Biochemist: The target is a phage tail protein from Gammaproteobacteria: MGVLTQGTETWVKHGSPAVLTKIECITELSVGDDSVTEIETTCMEERESSTSEYGLVKPGEGSLKINTDPENETHVIILDLAQNKAKVEVFVGWSDGTAEPTLNGDIVTVPQGRSWTQFQAQLRKGPPIFDKDSLVNHTIPMKRQTPAFDTLKKQGTA

The starting minibinder is: NSDADYTPEEREQAALARRLMRAAGRSEAEVEEQIAWGFLSLYRRFQQLRDQDPDLTFEEFMRQVVAAQ

Modelled complex:
Amino acid sequence: MGVLTQGTETWVKHGSPAVLTKIECITELSVGDDSVTEIETTCMEERESSTSEYGLVKPGEGSLKINTDPENETHVIILDLAQNKAKVEVFVGWSDGTAEPTLNGDIVTVPQGRSWTQFQAQLRKGPPIFDKDSLVNHTIPMKRQTPAFDTLKKQGTA
Amino acid sequence: NSDADYTPEEREQAALARRLMRAAGRSEAEVEEQIAWGFLSLYRRFQQLRDQDPDLTFEEFMRQVVAAQ
């Protein structure tokens, strides 16, 4: 059986001292795919061969999207973080559970009764979008600084 | 967070993380910023993964993290 994307919940750890904020009403979420760049290794003076190697792994760029609500404190927070290109940690709780993460000091603990995806990322702010007959929205790219770590729900966990 | 608040094990692994980031070409400023912001969270993530994969070492884990940066 698969896990529905409806019911996904997202928290962001940010600031010093750390604050854990649940970002409400995300309409679209992507954690991005990693890519591996091939680096051309052929010297420019070479005329007869081409070589390449795998270079640095480029972390995937994900995004989150909101229909921007200025009265929603969590929308104001995530846009401010994005405007400042903040480095944050993102915790995505899958819909296979409802337990919430906790913050103790600078450390977030995710409960085992739910599947999680988590990563560190640097945010940036896309411009507001004003499409006809639509809600004003923002896309907030997330340039991951780590892999997207998945922790699957354990069967039989209380 | 400051290293002064780490346990001895945490300090040892933070030193390893610093060495791996330096070997990957990060500047001292980049290394210290990443440690201050992210090391304890990464170490706790490693501990959780080790519960499911007892053979995983922190060095192996950190190599994957650094490669993704």

Structural biologist: Every structure and every verdict on binding here comes from computation, not measurement.

Biochemist: What does R45→M do, in the binder's second helix?

Structural biologist: The modelled interaction gets stronger. The starting design has no reliable docked position, whereas this candidate settles with M45 against the target's F119. A flexible, uncharged side chain probably suits that hydrophobic contact better than arginine does. The candidate becomes the parent sequence.

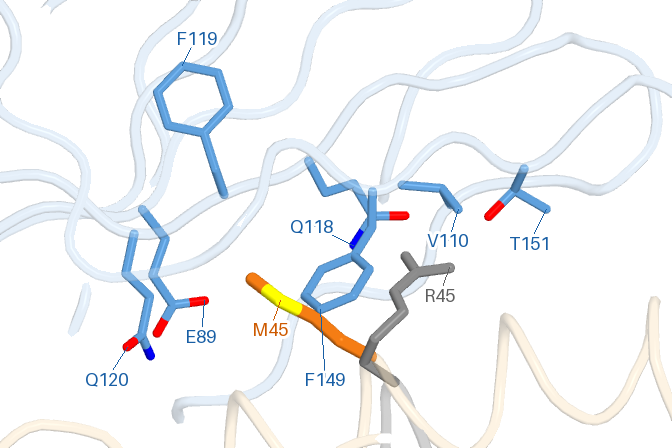
R45→M near target F119, Q118 and Q120, with the old side chain gray, the new one orange and target residues blue. These views use one predicted model apiece and draw its polar contacts as dashes; the discussion ignores those that don't recur across predictions.

Biochemist: And D3→E, in the loop at the binder's N-terminus?

Structural biologist: Predicted binding is essentially unchanged. Neither acid makes lasting contact with the target. Binder W37 picks up target V88, to no evident benefit, and D3 stays.

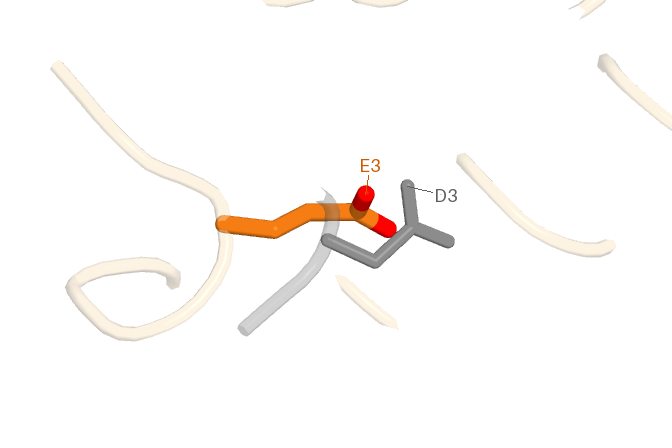
D3→E, with no target residue near enough to draw.

Biochemist: How about L42→Y in helix 2 with A68→P in helix 3?

Structural biologist: That pair underperforms in silico. In the parent sequence, L42 rests against target Q120, and A68 against T146 and P147; the candidate no longer docks convincingly. Tyrosine may be too bulky, or proline may disrupt the helix's end, but I can't separate the two. Neither is kept.

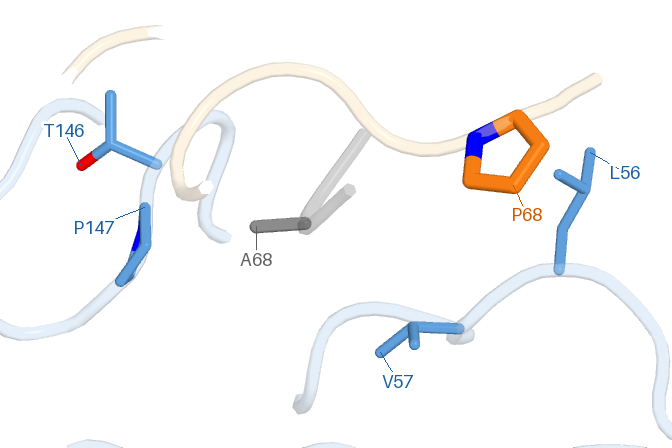
A68→P overlaid on the earlier pose, near target T146 and P147.

Biochemist: What about E33→R with L40→F, both in helix 2?

Structural biologist: They are computed to be unfavorable. E33 forms a salt bridge with target K87, and L40 only grazes I107. With both mutations the placement becomes uncertain. Arginine could repel that lysine, though the larger phenylalanine could also be responsible. Both are dropped.

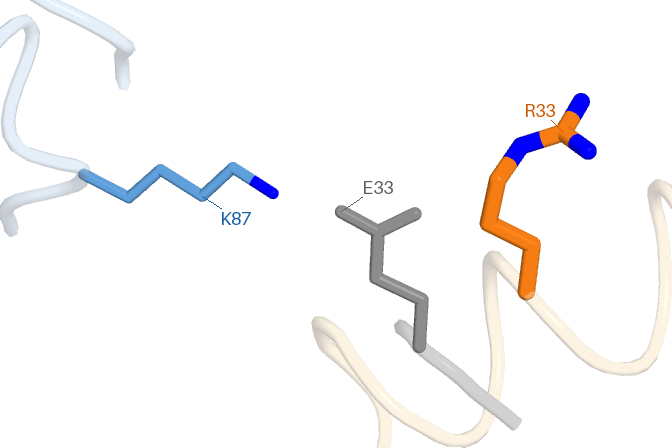
E33→R beside target K87.

Biochemist: Suppose we combine R44→L in helix 2 and F61→A in helix 3.

Structural biologist: The modelled interaction gets much weaker. R44 lies along target I107 and hydrogen-bonds to T109, while F61 meets target F149. Leucine's side chain cannot hydrogen-bond and alanine has no ring, so either loss might explain why no dependable pose remains. The parent sequence stands.

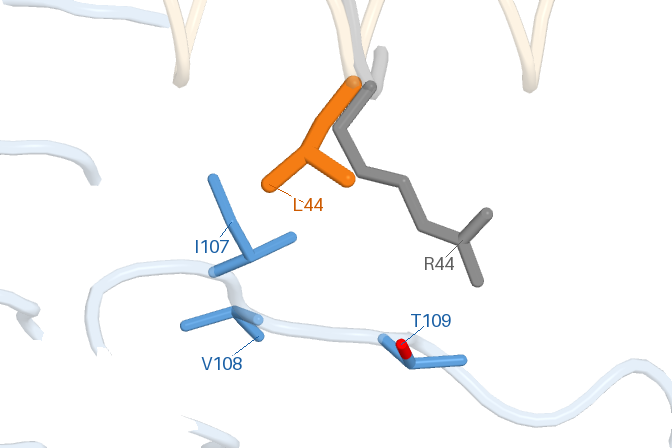
R44→L overlaid on the earlier pose, near target I107, V108 and T109.

Biochemist: Does Q64→R, in helix 3, change anything?

Structural biologist: The prediction hardly moves. Glutamine and arginine both just skim target P147 and F149, so the added charge seems to find no partner. Q64 stays.

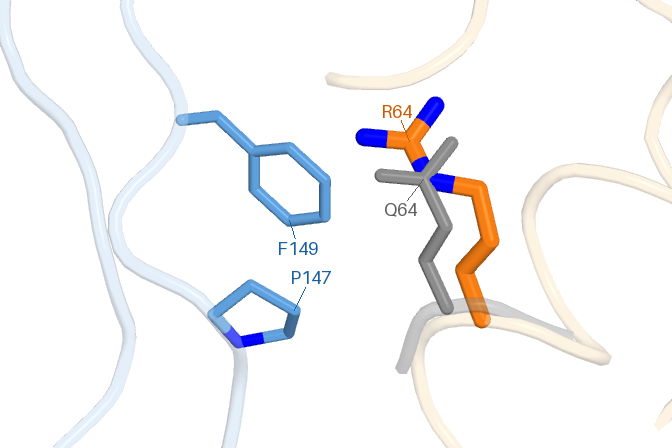
Q64→R near target P147 and F149.

Biochemist: And Q64→R together with R44→Q?

Structural biologist: This candidate also comes out level in silico. Q44 preserves arginine's contact with target I107 and its hydrogen bond to T109, while R64 brushes P147. In this pose, then, position 44 apparently doesn't need a positive charge. Neither mutation is adopted.

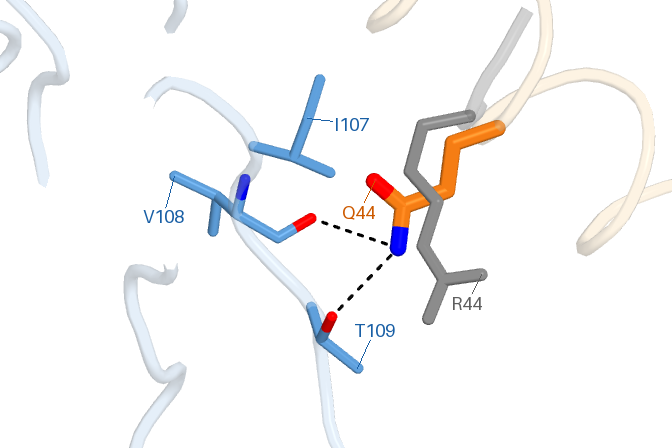
R44→Q beside target I107, V108 and T109.

Biochemist: What happens with E33→A?

Structural biologist: It is computed to be about neutral. The salt bridge to target K87 disappears, and binder W37 gains contact with V88. Either the bridge contributes little or the new contact offsets it, so losing the bridge probably doesn't by itself explain the E33→R, L40→F result. E33 remains.

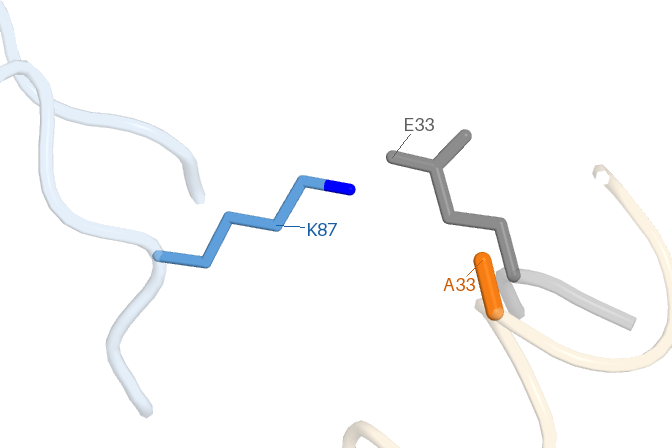
E33→A near target K87.

Biochemist: What of S41→D and Q48→E, both in helix 2?

Structural biologist: Together they are expected to enhance affinity greatly. The binder shifts on the target. S41 hydrogen-bonds to target K13 and E89, whereas D41 forms a salt bridge with K87 and a backbone hydrogen bond with Q120. Q48 has only glancing contacts, but E48 pairs with K13, hydrogen-bonds to the V108 backbone and nestles against F91, I107 and V108.

Biochemist: Does anything count against that arrangement?

Structural biologist: E48 sits near the like-charged target E89, and binder Q34 and L42 lose Q120, while Q52 loses a hydrogen bond to the L152 backbone. However, M45 gains E89, Q120 and T146. Giving each lysine an acidic partner plausibly outweighs the costs, though neither mutation can take sole credit. This is the new parent sequence.

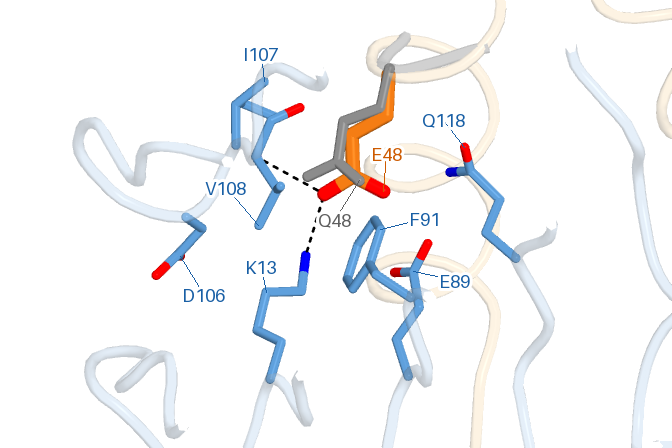
Q48→E near target K13, E89, F91 and V108, with the old binder overlaid on the new pose.

Biochemist: How does R44→H fare with Q69→V, at the binder's C-terminus?

Structural biologist: It underperforms badly in silico. R44 now spans target D106 and I107, but histidine reaches only I107. Valine still touches Q145 yet loses glutamine's hydrogen bond to its backbone, and binder Q64 leaves F149. Shorter reach or the missing bond could be the cause. Both are discarded.

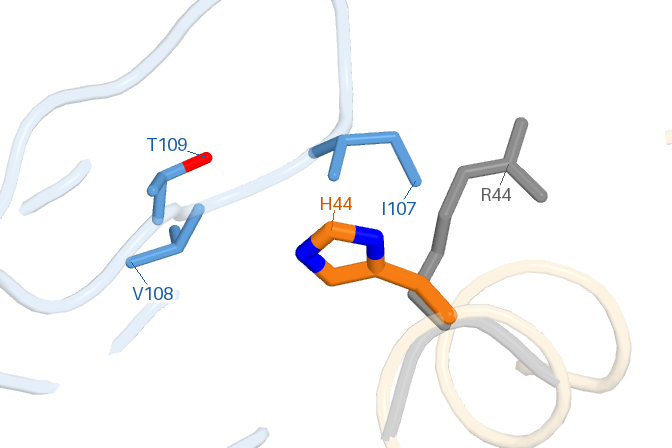
R44→H near target I107, V108 and T109, with the old binder overlaid on the new pose.

Biochemist: And E33→A combined with E48→Q?

Structural biologist: Predicted affinity falls sharply. Position 33 has no persistent contact either way, so suspicion falls on 48. Glutamine is similar in size but uncharged, and it gives up target K13 and the V108 backbone for a hydrogen bond to Q118. The binder shifts, D41 takes over K13 close to the acidic E89, and M45 loses Q120 and T146. The charge at 48 seems to hold the pose, and the parent sequence is retained.

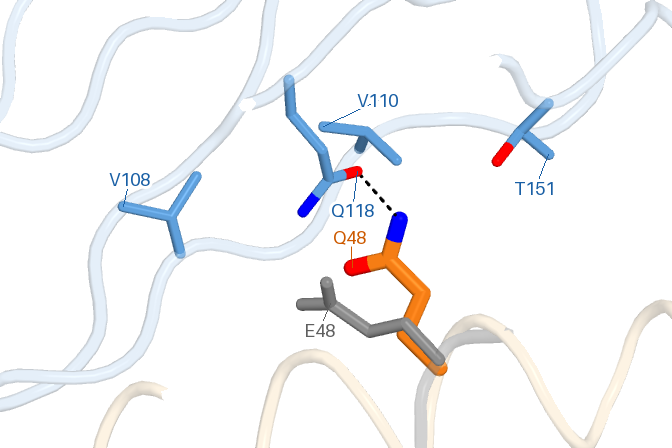
E48→Q near target V108, V110 and Q118, with the old binder overlaid on the new pose.

Biochemist: What about E48→M with A68→S?

Structural biologist: That is computed to be strongly unfavorable. Methionine cannot form the K13 salt bridge and lies against target V110 and T151 instead. Again the binder moves and D41 pairs with K13, while M45 loses E89 and F119. S68 keeps alanine's P147 contact and adds T146 and a hydrogen bond to the Q145 backbone, so losing glutamate is the likelier problem. The pair is rejected.

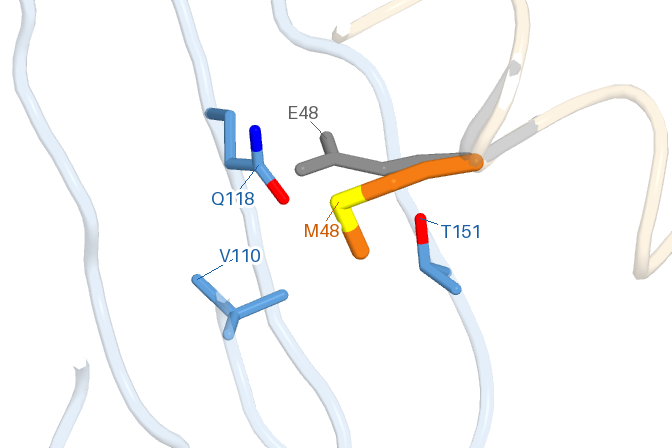
E48→M near target V110, Q118 and T151, with the old binder overlaid on the new pose.

Biochemist: And A68→S with Q52→L, in helix 2?

Structural biologist: This candidate outperforms the parent sequence in silico. Leucine gives up glutamine's hydrogen bond to the target's V110 backbone but stays against V110 and T151, whose methyl groups may prefer a nonpolar neighbor. S68 touches P147 as alanine does, and binder W37 gains a backbone hydrogen bond with K87. I can't apportion the gain, but both mutations carry forward.

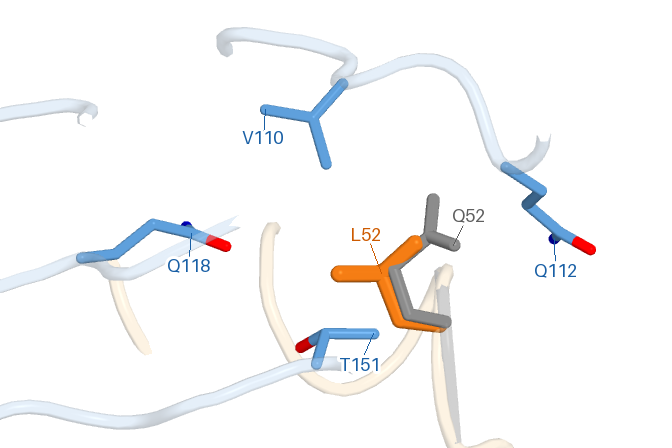
Q52→L near target V110, Q112, Q118 and T151.

Biochemist: What does L40→F do alone?

Structural biologist: It is expected to reduce affinity. Neither residue engages the target consistently, so direct contacts don't explain it. Binder L52 gains Q112 while W37 loses its backbone hydrogen bond with K87, which hints at an indirect effect of the larger ring. L40 stays.

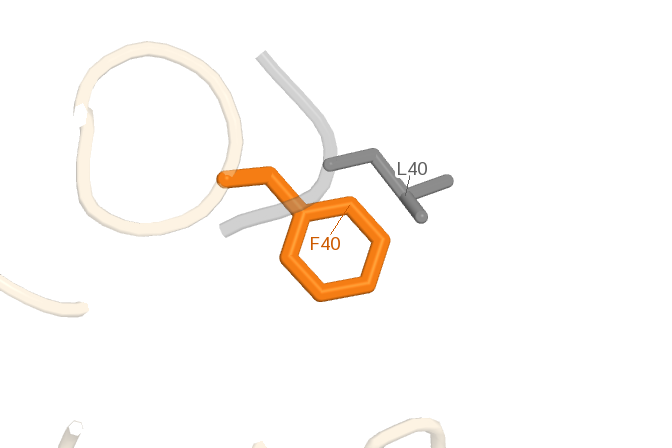
L40→F, with no target residue close enough to show.

Biochemist: How about A23→E, in helix 1?

Structural biologist: The modelled interaction stays much the same. Position 23 is off the interface with either side chain, so the acid has no target partner. A23 is kept.

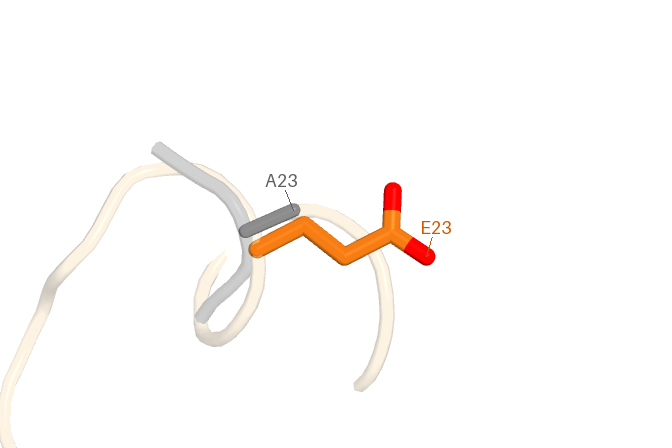
A23→E, with no target residue within drawing range.

Biochemist: And E48→D?

Structural biologist: The modelled interaction weakens greatly. Aspartate retains the K13 salt bridge, the V108 backbone hydrogen bond and contact with F91, but no longer reaches target I107. Binder R44 also loses I107, and M45 loses Q120. These look like modest changes for so large a drop, but as the only mutation, it suggests that length matters as well as charge. E48 stays.

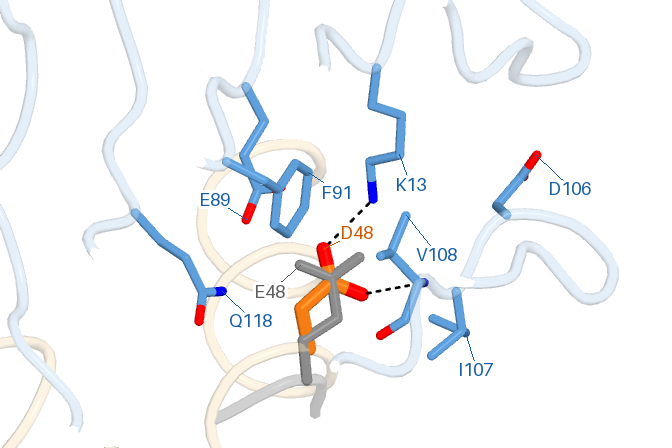
E48→D near target K13, E89, F91, I107 and V108.

Biochemist: What happens with R44→N and L52→Q?

Structural biologist: Computed binding is far poorer. N44 keeps target I107 and hydrogen-bonds to the V108 backbone, but loses D106. Q52 leaves V110 and bonds to the L152 backbone. The binder shifts, breaking W37's backbone hydrogen bond with K87, its contact with Q122, and D41's packing against K87. The new bonds apparently don't compensate, though either mutation could drive the move. Neither is kept.

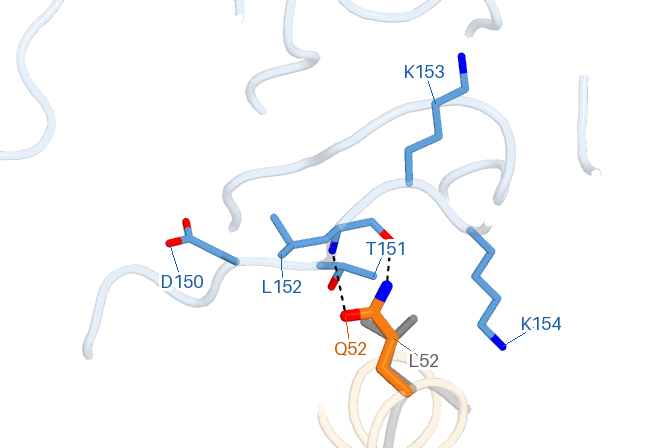
L52→Q near target T151, L152 and K153, with the old binder overlaid on the new pose.

Biochemist: Which design comes out best overall?

Structural biologist: The one carrying S41→D, R45→M, Q48→E, Q52→L and A68→S. It docks confidently and far outperforms the starting design in silico: NSDADYTPEEREQAALARRLMRAAGRSEAEVEEQIAWGFLDLYRMFQELRDLDPDLTFEEFMRQVVASQ

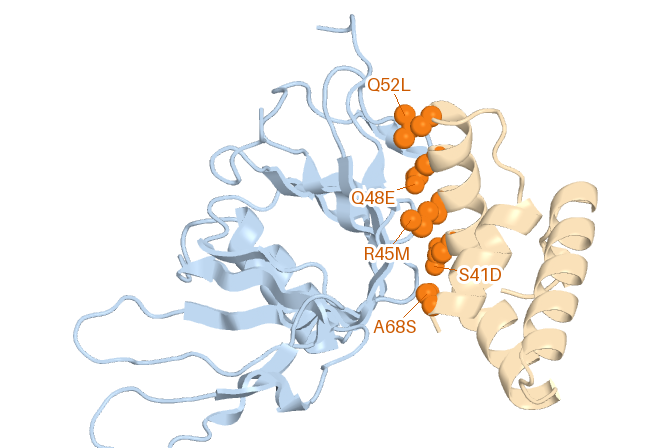
The final complex, with the target pale blue, the binder pale orange and side chains that differ from the start as orange spheres.

Biochemist: So what does this target want from a binder?

Structural biologist: The predictions favor a helix laid across its strands, with acids for its lysines: D41 for K87 and E48 for K13. Position 48 seems to need both glutamate's charge and its length. Between them, methionine at 45 covers target E89, Q118 to Q120, T146 and F149.

Around that center, they favor nonpolar bulk: W37 against target K87, Q122 and Q145, L49 and F61 against F149, and probably leucine at 52 against V110 and T151. The long R44 reaches target D106 and I107. At the binder's C-terminal end, V65 meets T146, a small residue at 68 meets P147, and Q69 hydrogen-bonds to the Q145 backbone.

Biochemist: And what should a designer avoid?

Structural biologist: The predictions argue against shortening or neutralizing E48, and against phenylalanine at 40. Leucine, histidine or asparagine at 44, tyrosine at 42, alanine at 61, proline at 68, valine at 69 and arginine at 33 are suspect, but appear only in paired mutations. The substitutions tried at 3, 23 and 64 offer no computed gain.